The target is a pectinesterase inhibitor domain-containing protein from the IRL clade of legumes: MVDIIKSKANTTLNKINQLIKGKQEPNQKEALNSCAGRYKAILVADVPKSVAALKQGDPKFAEDGANDAAVEANTCENGFKGKSPLSDQNIAMHDVAAITAAIVKQLL

The starting design is a 72-residue minibinder: MTIRERLVNVVRAFIIQLERVKGLPITKAFEKRMEAALKEYWKVLKRMSDEDVEMLIENVKELMELFREKNQ

The two are predicted to dock like this:
Amino acid sequence: MVDIIKSKANTTLNKINQLIKGKQEPNQKEALNSCAGRYKAILVADVPKSVAALKQGDPKFAEDGANDAAVEANTCENGFKGKSPLSDQNIAMHDVAAITAAIVKQLL
Amino acid sequence: MTIRERLVNVVRAFIIQLERVKGLPITKAFEKRMEAALKEYWKVLKRMSDEDVEMLIENVKELMELFREKNQ
Repeated sequence: MVDIIKSKANTTLNKINQLIKGKQEPNQKEALNSCAGRYKAILVADVPKSVAALKQGDPKFAEDGANDAAVEANTCENGFKGKSPLSDQNIAMHDVAAITAAIVKQLL
Repeated sequence: MTIRERLVNVVRAFIIQLERVKGLPITKAFEKRMEAALKEYWKVLKRMSDEDVEMLIENVKELMELFREKNQ
């Protein structure tokens, strides 16, 4: 279940790193740096927390990890104040994470 | 049957399976709440790519197997 979240986070983080290396206006570069930190948190914290919780048969923490990933994507998008170069990626992450959280919530 | 209908059917089966494992009856009230929750998924599912929905189906099936093993 969290494999799709991990896959999208890796792809998006790669794009963020490519954009940061290019020339960006200061406000976009600041928002890109924030997004990089958020997508990295998905990979190093949210996904591992959810994987461990599901393996232990405790879906409560899996829901929390998925919800956190959805929030990270929305927060990244909002940081560009309508000028996001990552809208497709942020929408896709949010949707996958929100559905995952909703499904896991039914397990409680 | 569409890929999105397949996902909803798999999730419905999972929710019912878990209710029965808890020893709870499948009441009309439960079915109504379950179907209302599943209906809310459609707005998001319509936005998702077919590839993402297909991967999600496989992930839900893997979770169903994990819970089946733990309840044996």

The binder's three helices meet a mostly helical site. Target V96, I99, A102, I103 and L107 form a hydrophobic stretch, joined by M1, I4 and L54 and bordered by polar D3, K8, K55, D95 and Q106. Each trial alters the parent, meaning the best design so far. All structures and outcomes here are computed predictions, and none has been confirmed by experiment.

## Trial 1: K70→Q

Binder K70, in helix 3, hydrogen-bonds to the backbone of target K55 and touches target G57. What happens with K70→Q?

Predicted binding is essentially unchanged, and the parent stays. Glutamine gives up the glycine contact but keeps the hydrogen bond, which suggests that the positive charge is dispensable.

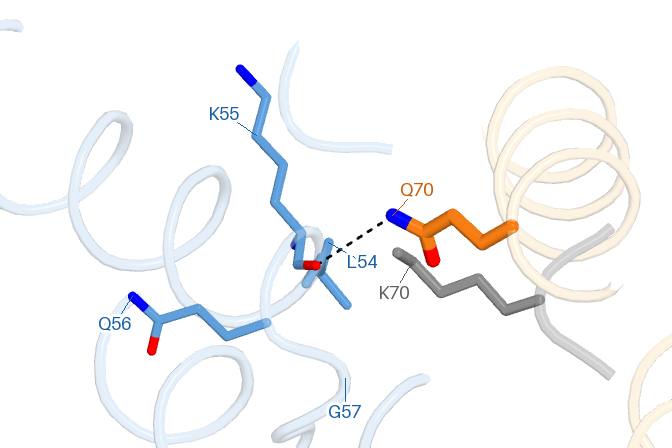
K70→Q, with the old side chain gray, the new one orange, and target L54, K55, Q56 and G57 blue. Here and below, any dashes link polar atoms that lie close in one sampled model; a bond that most other predictions lack is treated as absent in the text.

## Trial 2: Y41→L

Binder Y41, in helix 2, lies against target I99, A102 and I103. How does Y41→L fare?

It reduces predicted binding, so tyrosine remains. The variant cannot be placed reliably on the target, but leucine probably covers less of this hydrophobic patch than the broad ring does.

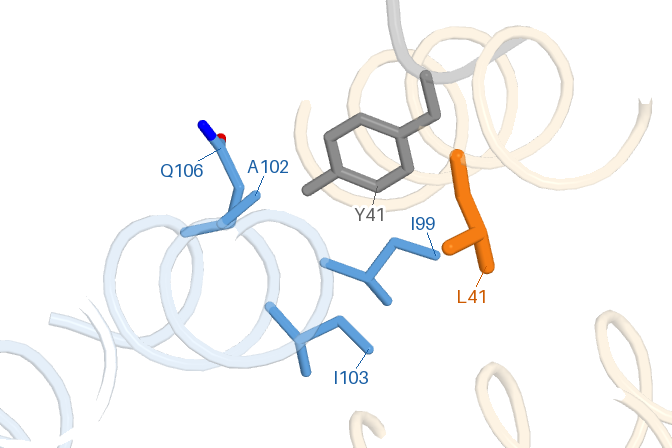
Y41→L beside target I99, A102, I103 and Q106.

## Trial 3: I15→V, D52→S, L56→K

Binder I15, in helix 1, touches target Q106. In helix 3, D52 contacts target I4, K8 and V96 and forms a salt bridge with that lysine, while binder L56 meets target M1 and I99. What do I15→V, D52→S and L56→K do together?

Predicted binding is greatly reduced, and none is kept. No dependable arrangement of the complex emerges. Removing the salt bridge and putting lysine against hydrophobic residues are both plausible causes, but their effects cannot be separated.

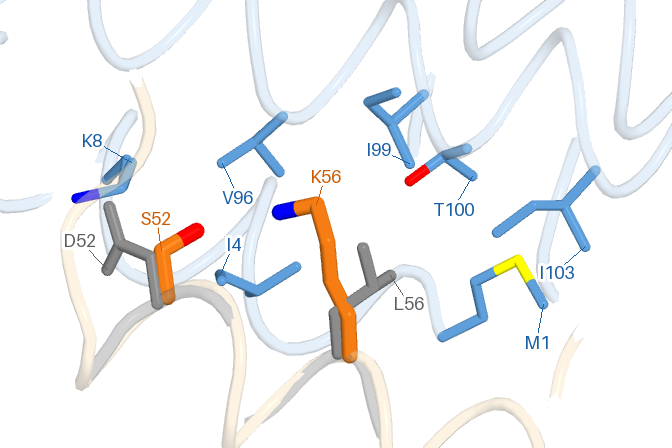
L56→K and D52→S, laid onto the parent's pose, with target M1, I4, K8, V96, I99, T100 and I103.

## Trial 4: R47→A

Binder R47, in helix 2, forms a salt bridge with target D95. What follows from R47→A?

The substitution sharply reduces predicted binding and is dropped. The binder's placement becomes uncertain. This parent may depend on a polar side chain here, although alanine removes so much that the loss cannot be assigned to charge alone.

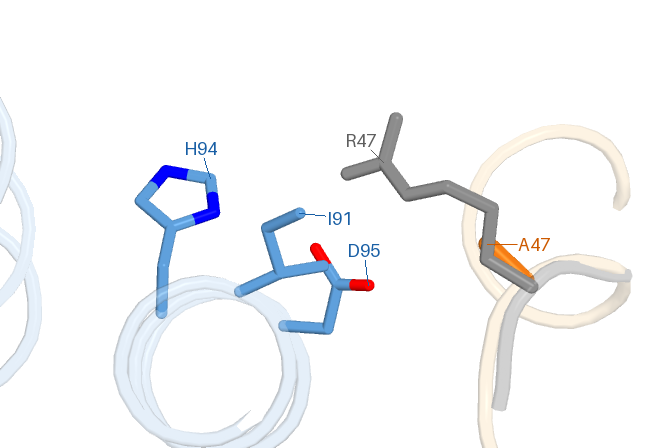
R47→A, laid onto the parent's pose, near target I91, H94 and D95.

## Trial 5: F14→L

Binder F14, in helix 1, rests on target L107. Does F14→L make a difference?

Predicted binding is about the same, so F14 stays. Leucine reaches the same target residue, and binder A37 gains contact with target Q106. Either hydrophobic side chain seems adequate here.

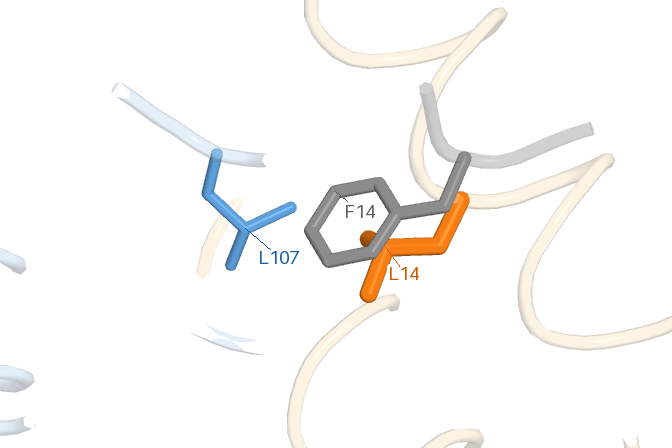
F14→L next to target L107.

## Trial 6: A37→Y, M55→V, E62→V

Binder A37, in helix 2, grazes target Q106. In helix 3, M55 touches target I4, and binder E62 sits near the like charge of target D3. What comes of A37→Y, M55→V and E62→V?

Together they leave predicted binding roughly unchanged, and the parent stands. The new tyrosine contacts target A102 and Q106, hydrogen-bonding to the former's backbone and to the latter. Binder V55 still meets target I4, while binder V62 has no stable partner. Elsewhere, binder L18 and M48 gain target Q106 and V96 respectively, and binder Y41 loses target I103. Gains and losses may cancel, so added contacts are no guarantee of progress.

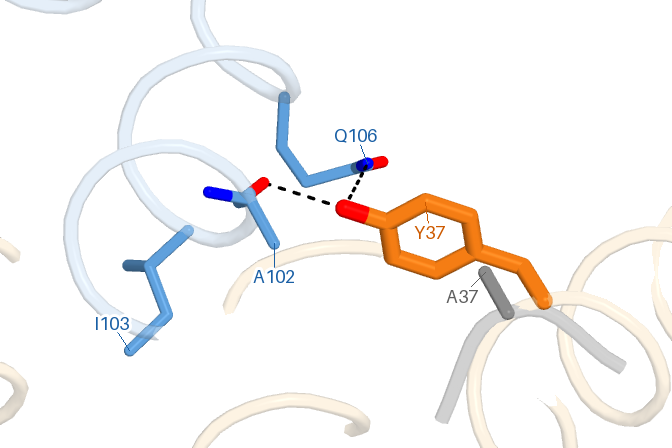
A37→Y with target A102, I103 and Q106.

## Trial 7: D52→L

Binder D52 pairs with target K8 while touching target I4 and V96. How does the hydrophobic substitution D52→L suit this mixed setting?

Predicted binding is greatly reduced, and aspartate stays. The new contacts cannot be read with confidence, but leucine cannot form a salt bridge, and its hydrophobic surface apparently fails to compensate.

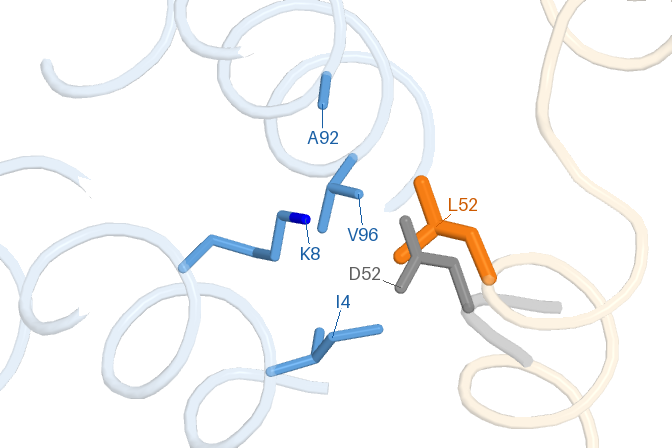
D52→L among target I4, K8, A92 and V96.

## Trial 8: D52→N

What about D52→N, which keeps the shape of the side chain facing target K8 while making it neutral?

This reduces predicted binding, though less severely, and is also set aside. The pose is again uncertain. Since asparagine resembles aspartate in size and remains polar, the negative charge itself probably matters.

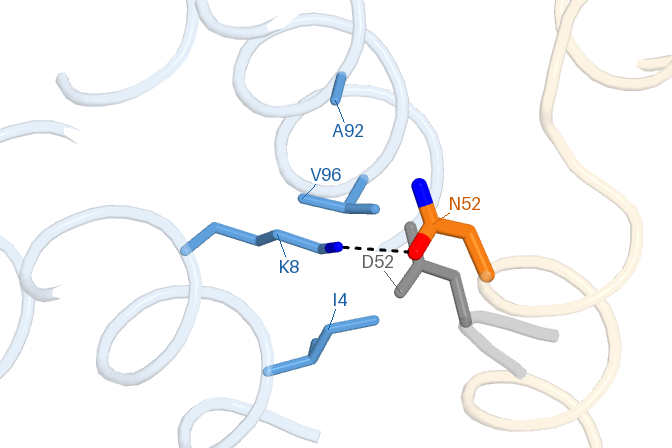
D52→N among target I4, K8, A92 and V96.

## Trial 9: L45→F

Binder L45, in helix 2, only brushes target I99. What does L45→F do?

Predicted binding is greatly improved, and this variant becomes the parent. Phenylalanine settles against target I99, probably filling space that leucine leaves open. The surrounding interface shifts too: binder F14 gains target I103, while binder L18 touches target Q106 and binder Y41 hydrogen-bonds to it. Binder V11 and Y41 slip away from target I103, and binder N59 loses its hydrogen bond to the target M1 backbone.

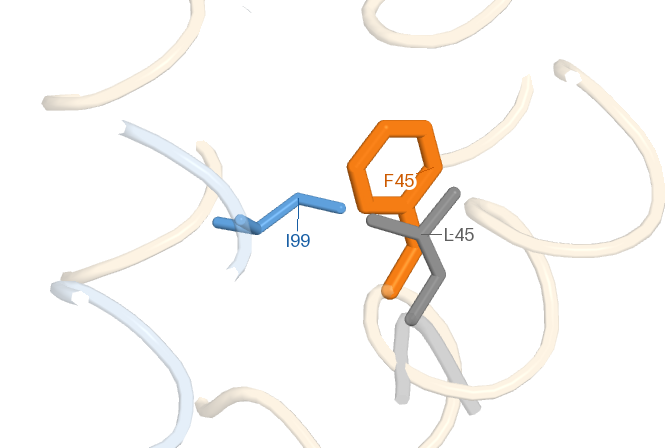
L45→F beside target I99.

## Trial 10: F45→Y

Binder F45 now lies on target I99. What is the effect of adding a hydroxyl through F45→Y?

Predicted binding is reduced, so phenylalanine is retained. Tyrosine touches the same residue, and the contacts do not explain the difference. Its hydroxyl may be costly to bury in hydrophobic surroundings.

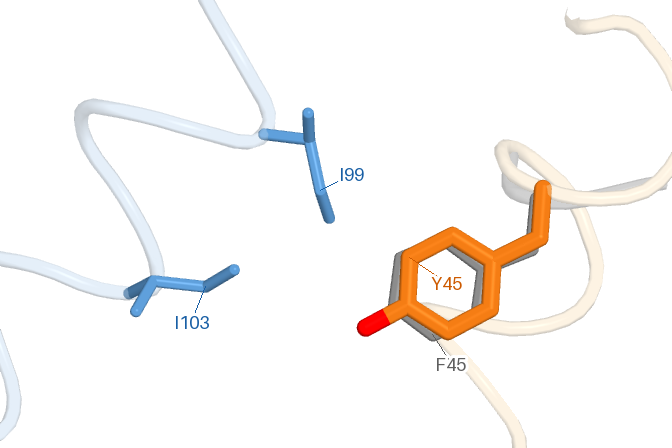
F45→Y with target I99 and I103.

## Trial 11: V11→F

Binder V11, in helix 1, makes only glancing contact with target I103 in this parent. How does V11→F turn out?

It strongly reduces predicted binding and is discarded. The ring reaches target I99 and I103, but binder F14, D52 and L56 lose their respective contacts with target L107, V96 and I103. The added bulk seems to disturb packing across the interface.

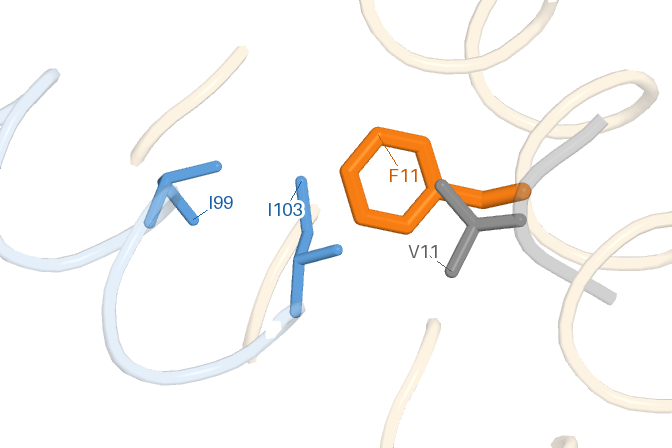
V11→F with target I99 and I103.

## Trial 12: I15→L, M55→Q, K61→L

Binder I15 touches target Q106, binder M55 now meets target I4 and S7, and binder K61, in helix 3, has no lasting target contact. What results from I15→L, M55→Q and K61→L?

The combination reduces predicted binding, and the parent is kept. Binder L15 still meets target Q106, and position 61 stays off the interface. Binder Q55 holds target I4 but loses S7. Binder R47 adds packing against target D95, while binder L56 loses target I103. Poorer packing at position 55 is a possible cause, though this trial does not isolate it.

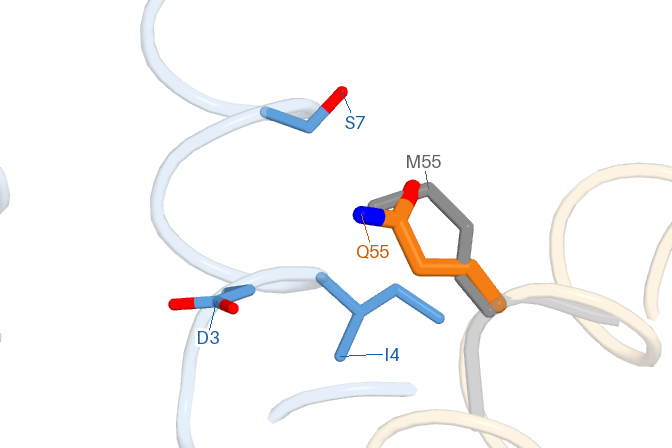
M55→Q near target D3, I4 and S7.

## Trial 13: R47→N

Binder R47 still forms its salt bridge with target D95. Where does R47→N lead?

Predicted binding is effectively unchanged, and arginine stays. Asparagine makes no persistent target contact, so the salt bridge appears dispensable in this parent. The contacts do not explain the contrast with alanine. Polarity may suffice, or F45, absent in that earlier trial, may make the interface more tolerant.

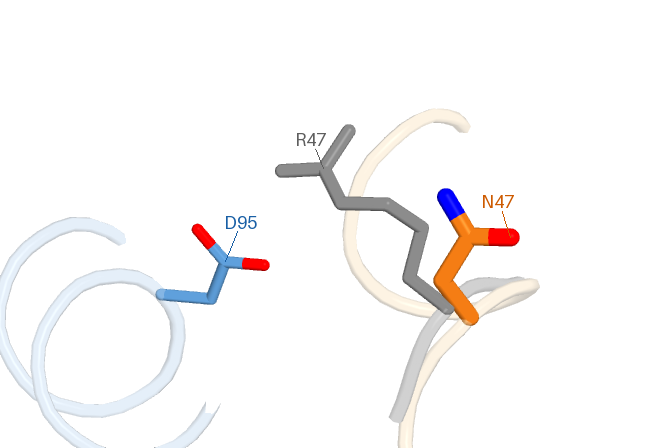
R47→N beside target D95.

## Trial 14: M48→F

Binder M48, in the loop between helices 2 and 3, lightly touches target I4, V96 and I99. What happens with M48→F?

Predicted binding is much reduced, so methionine remains. The ring lies against target D95, V96 and I99, but binder D52 loses target V96 and binder L56 loses target I103. As at position 11, a rigid ring may make its contacts at its neighbours' expense.

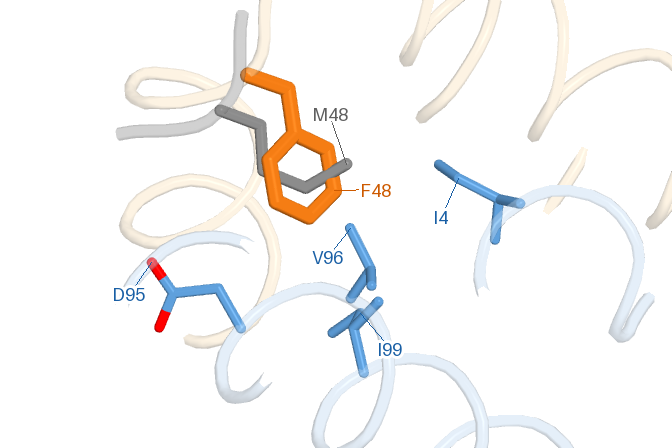
M48→F with target I4, D95, V96 and I99.

## Trial 15: E62→D

Binder E62 sits close to target D3, and both are negative. Does the shorter side chain of E62→D matter?

Predicted binding is about unchanged, and glutamate stays. Aspartate still places a like charge near target D3, so any repulsion presumably persists.

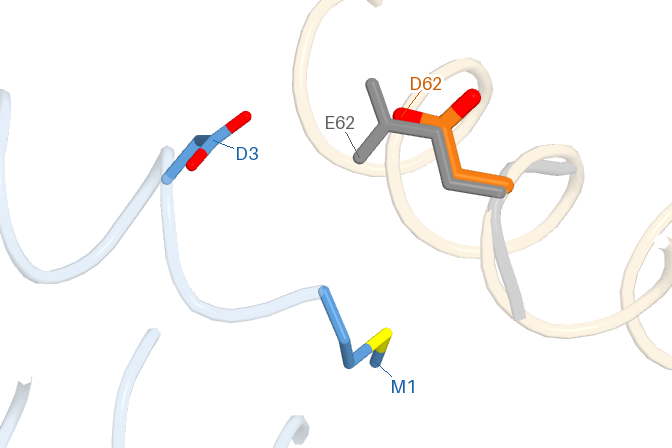
E62→D near target M1 and D3.

## Trial 16: M55→D

Binder M55 lies across target I4 and S7. How does the design respond to M55→D?

The substitution reduces predicted binding and is not kept. Aspartate retains target I4 but loses S7, and target I103 gains binder V11 while losing binder L56. A short, charged side chain is probably a poor partner for isoleucine. That fits the earlier combinations, in which valine here is tolerated and glutamine accompanies a loss.

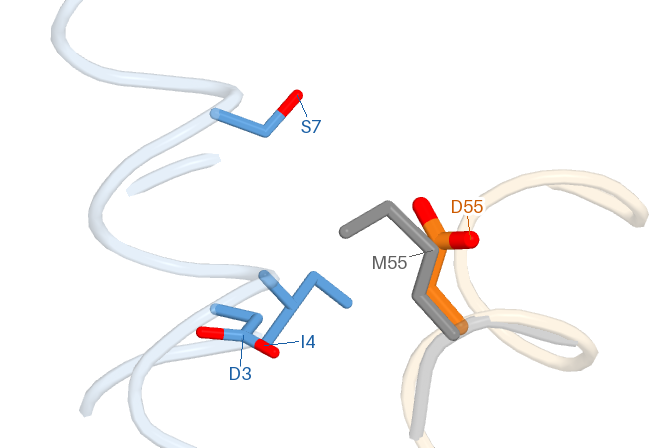
M55→D near target D3, I4 and S7.

## Trial 17: F67→H

Binder F67, in helix 3, rests against target L107. What does F67→H bring?

Predicted binding is greatly improved, and H67 joins F45 in the new parent. Histidine touches the same leucine, so the contacts leave the gain unexplained. A smaller, more polar ring may better suit a position toward the interface's edge.

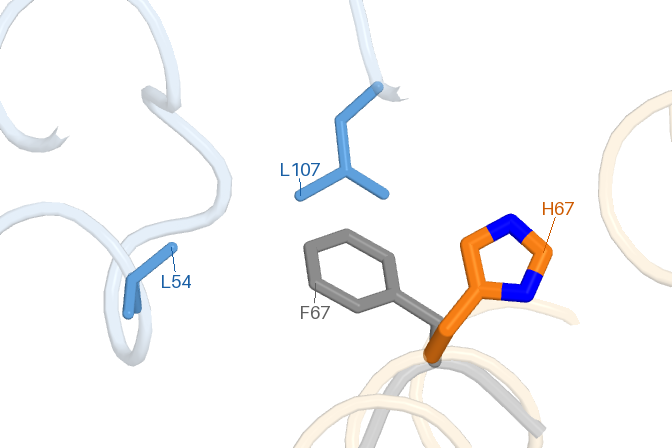
F67→H with target L54 and L107.

## Trial 18: I15→L, A37→I, K70→Q

Binder I15 contacts target Q106, which binder A37 just skims. Binder K70 touches target K55 and hydrogen-bonds to its backbone. How do I15→L, A37→I and K70→Q fare together?

They improve predicted binding, and all three pass into the parent. Binder L15 and I37 meet target Q106 much as their predecessors do, while binder Q70 hydrogen-bonds to the backbones of both target L54 and K55. Binder Y41 regains target I103, and binder E62 gains a hydrogen bond to the target M1 backbone. These additions may help, but no single substitution earns the credit, and K70→Q alone is neutral in the starting design.

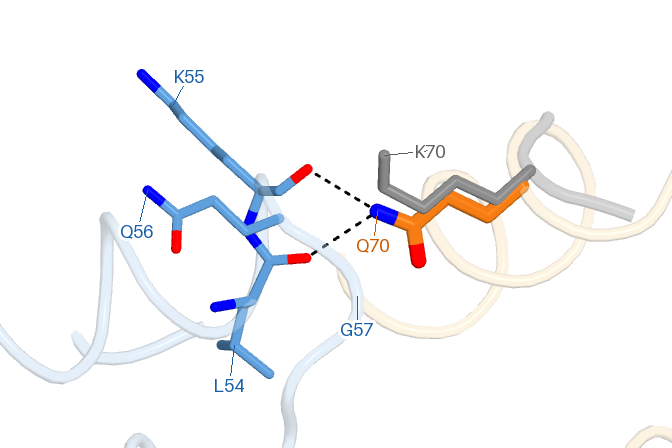
K70→Q with target L54, K55, Q56 and G57.

## Trial 19: E40→S

Binder E40, in helix 2, has no consistent contact with the target. What is the effect of E40→S?

Predicted binding is essentially unchanged, and the parent stays. Serine finds no stable partner either, probably because this position lies outside the interface.

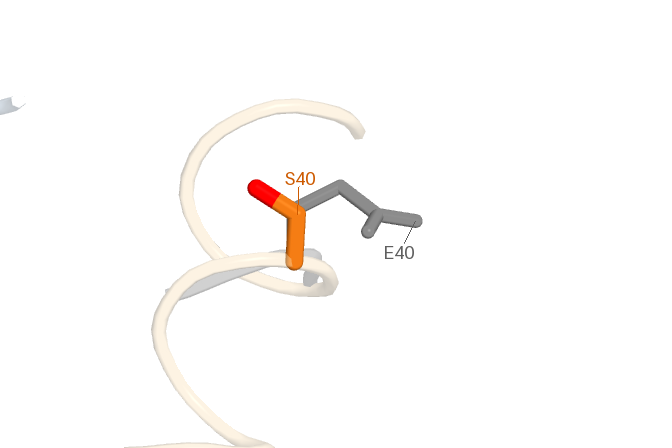
E40→S, with no target residue near enough to be drawn.

## The final design and what the target favors

The best design is the variant from trial 18: MTIRERLVNVVRAFLIQLERVKGLPITKAFEKRMEAILKEYWKVFKRMSDEDVEMLIENVKELMELHREQNQ

It carries I15→L, A37→I, L45→F, F67→H and K70→Q. Its predicted binding is greatly improved over the start, and its interface is modelled with confidence.

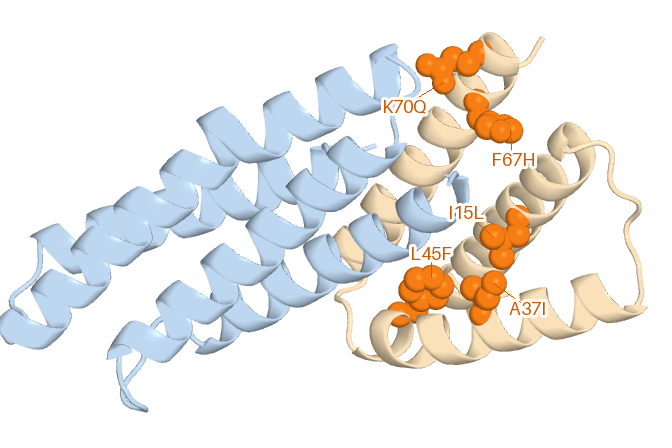
The final complex, with the target pale blue, the binder pale orange, and side chains that differ from the start as orange spheres.

The predictions favor close hydrophobic coverage of target I99, A102, I103 and L107. Binder Y41 and F45 each do better than leucine, and position 45 prefers its ring without a hydroxyl. Binder F14, L18, V44, L56 and L63 complete this surface, with leucine tolerated at position 14. At position 67, histidine is strongly favored over phenylalanine against target L107.

Around that core, the predictions favor a negative charge at binder position 52, facing target K8, and a hydrophobic residue such as methionine at position 55, against target I4. Position 47, near target D95, accepts arginine or, with F45 present, asparagine. Binder Q70, which hydrogen-bonds to the target backbone, is favored as part of a set with L15 and I37.

The predictions argue against neutralizing binder D52, placing aspartate at position 55 and, at least in the starting design, trimming R47 to alanine. They also disfavor phenylalanine at binder positions 11 and 48, where the ring's new contacts come with lost packing elsewhere.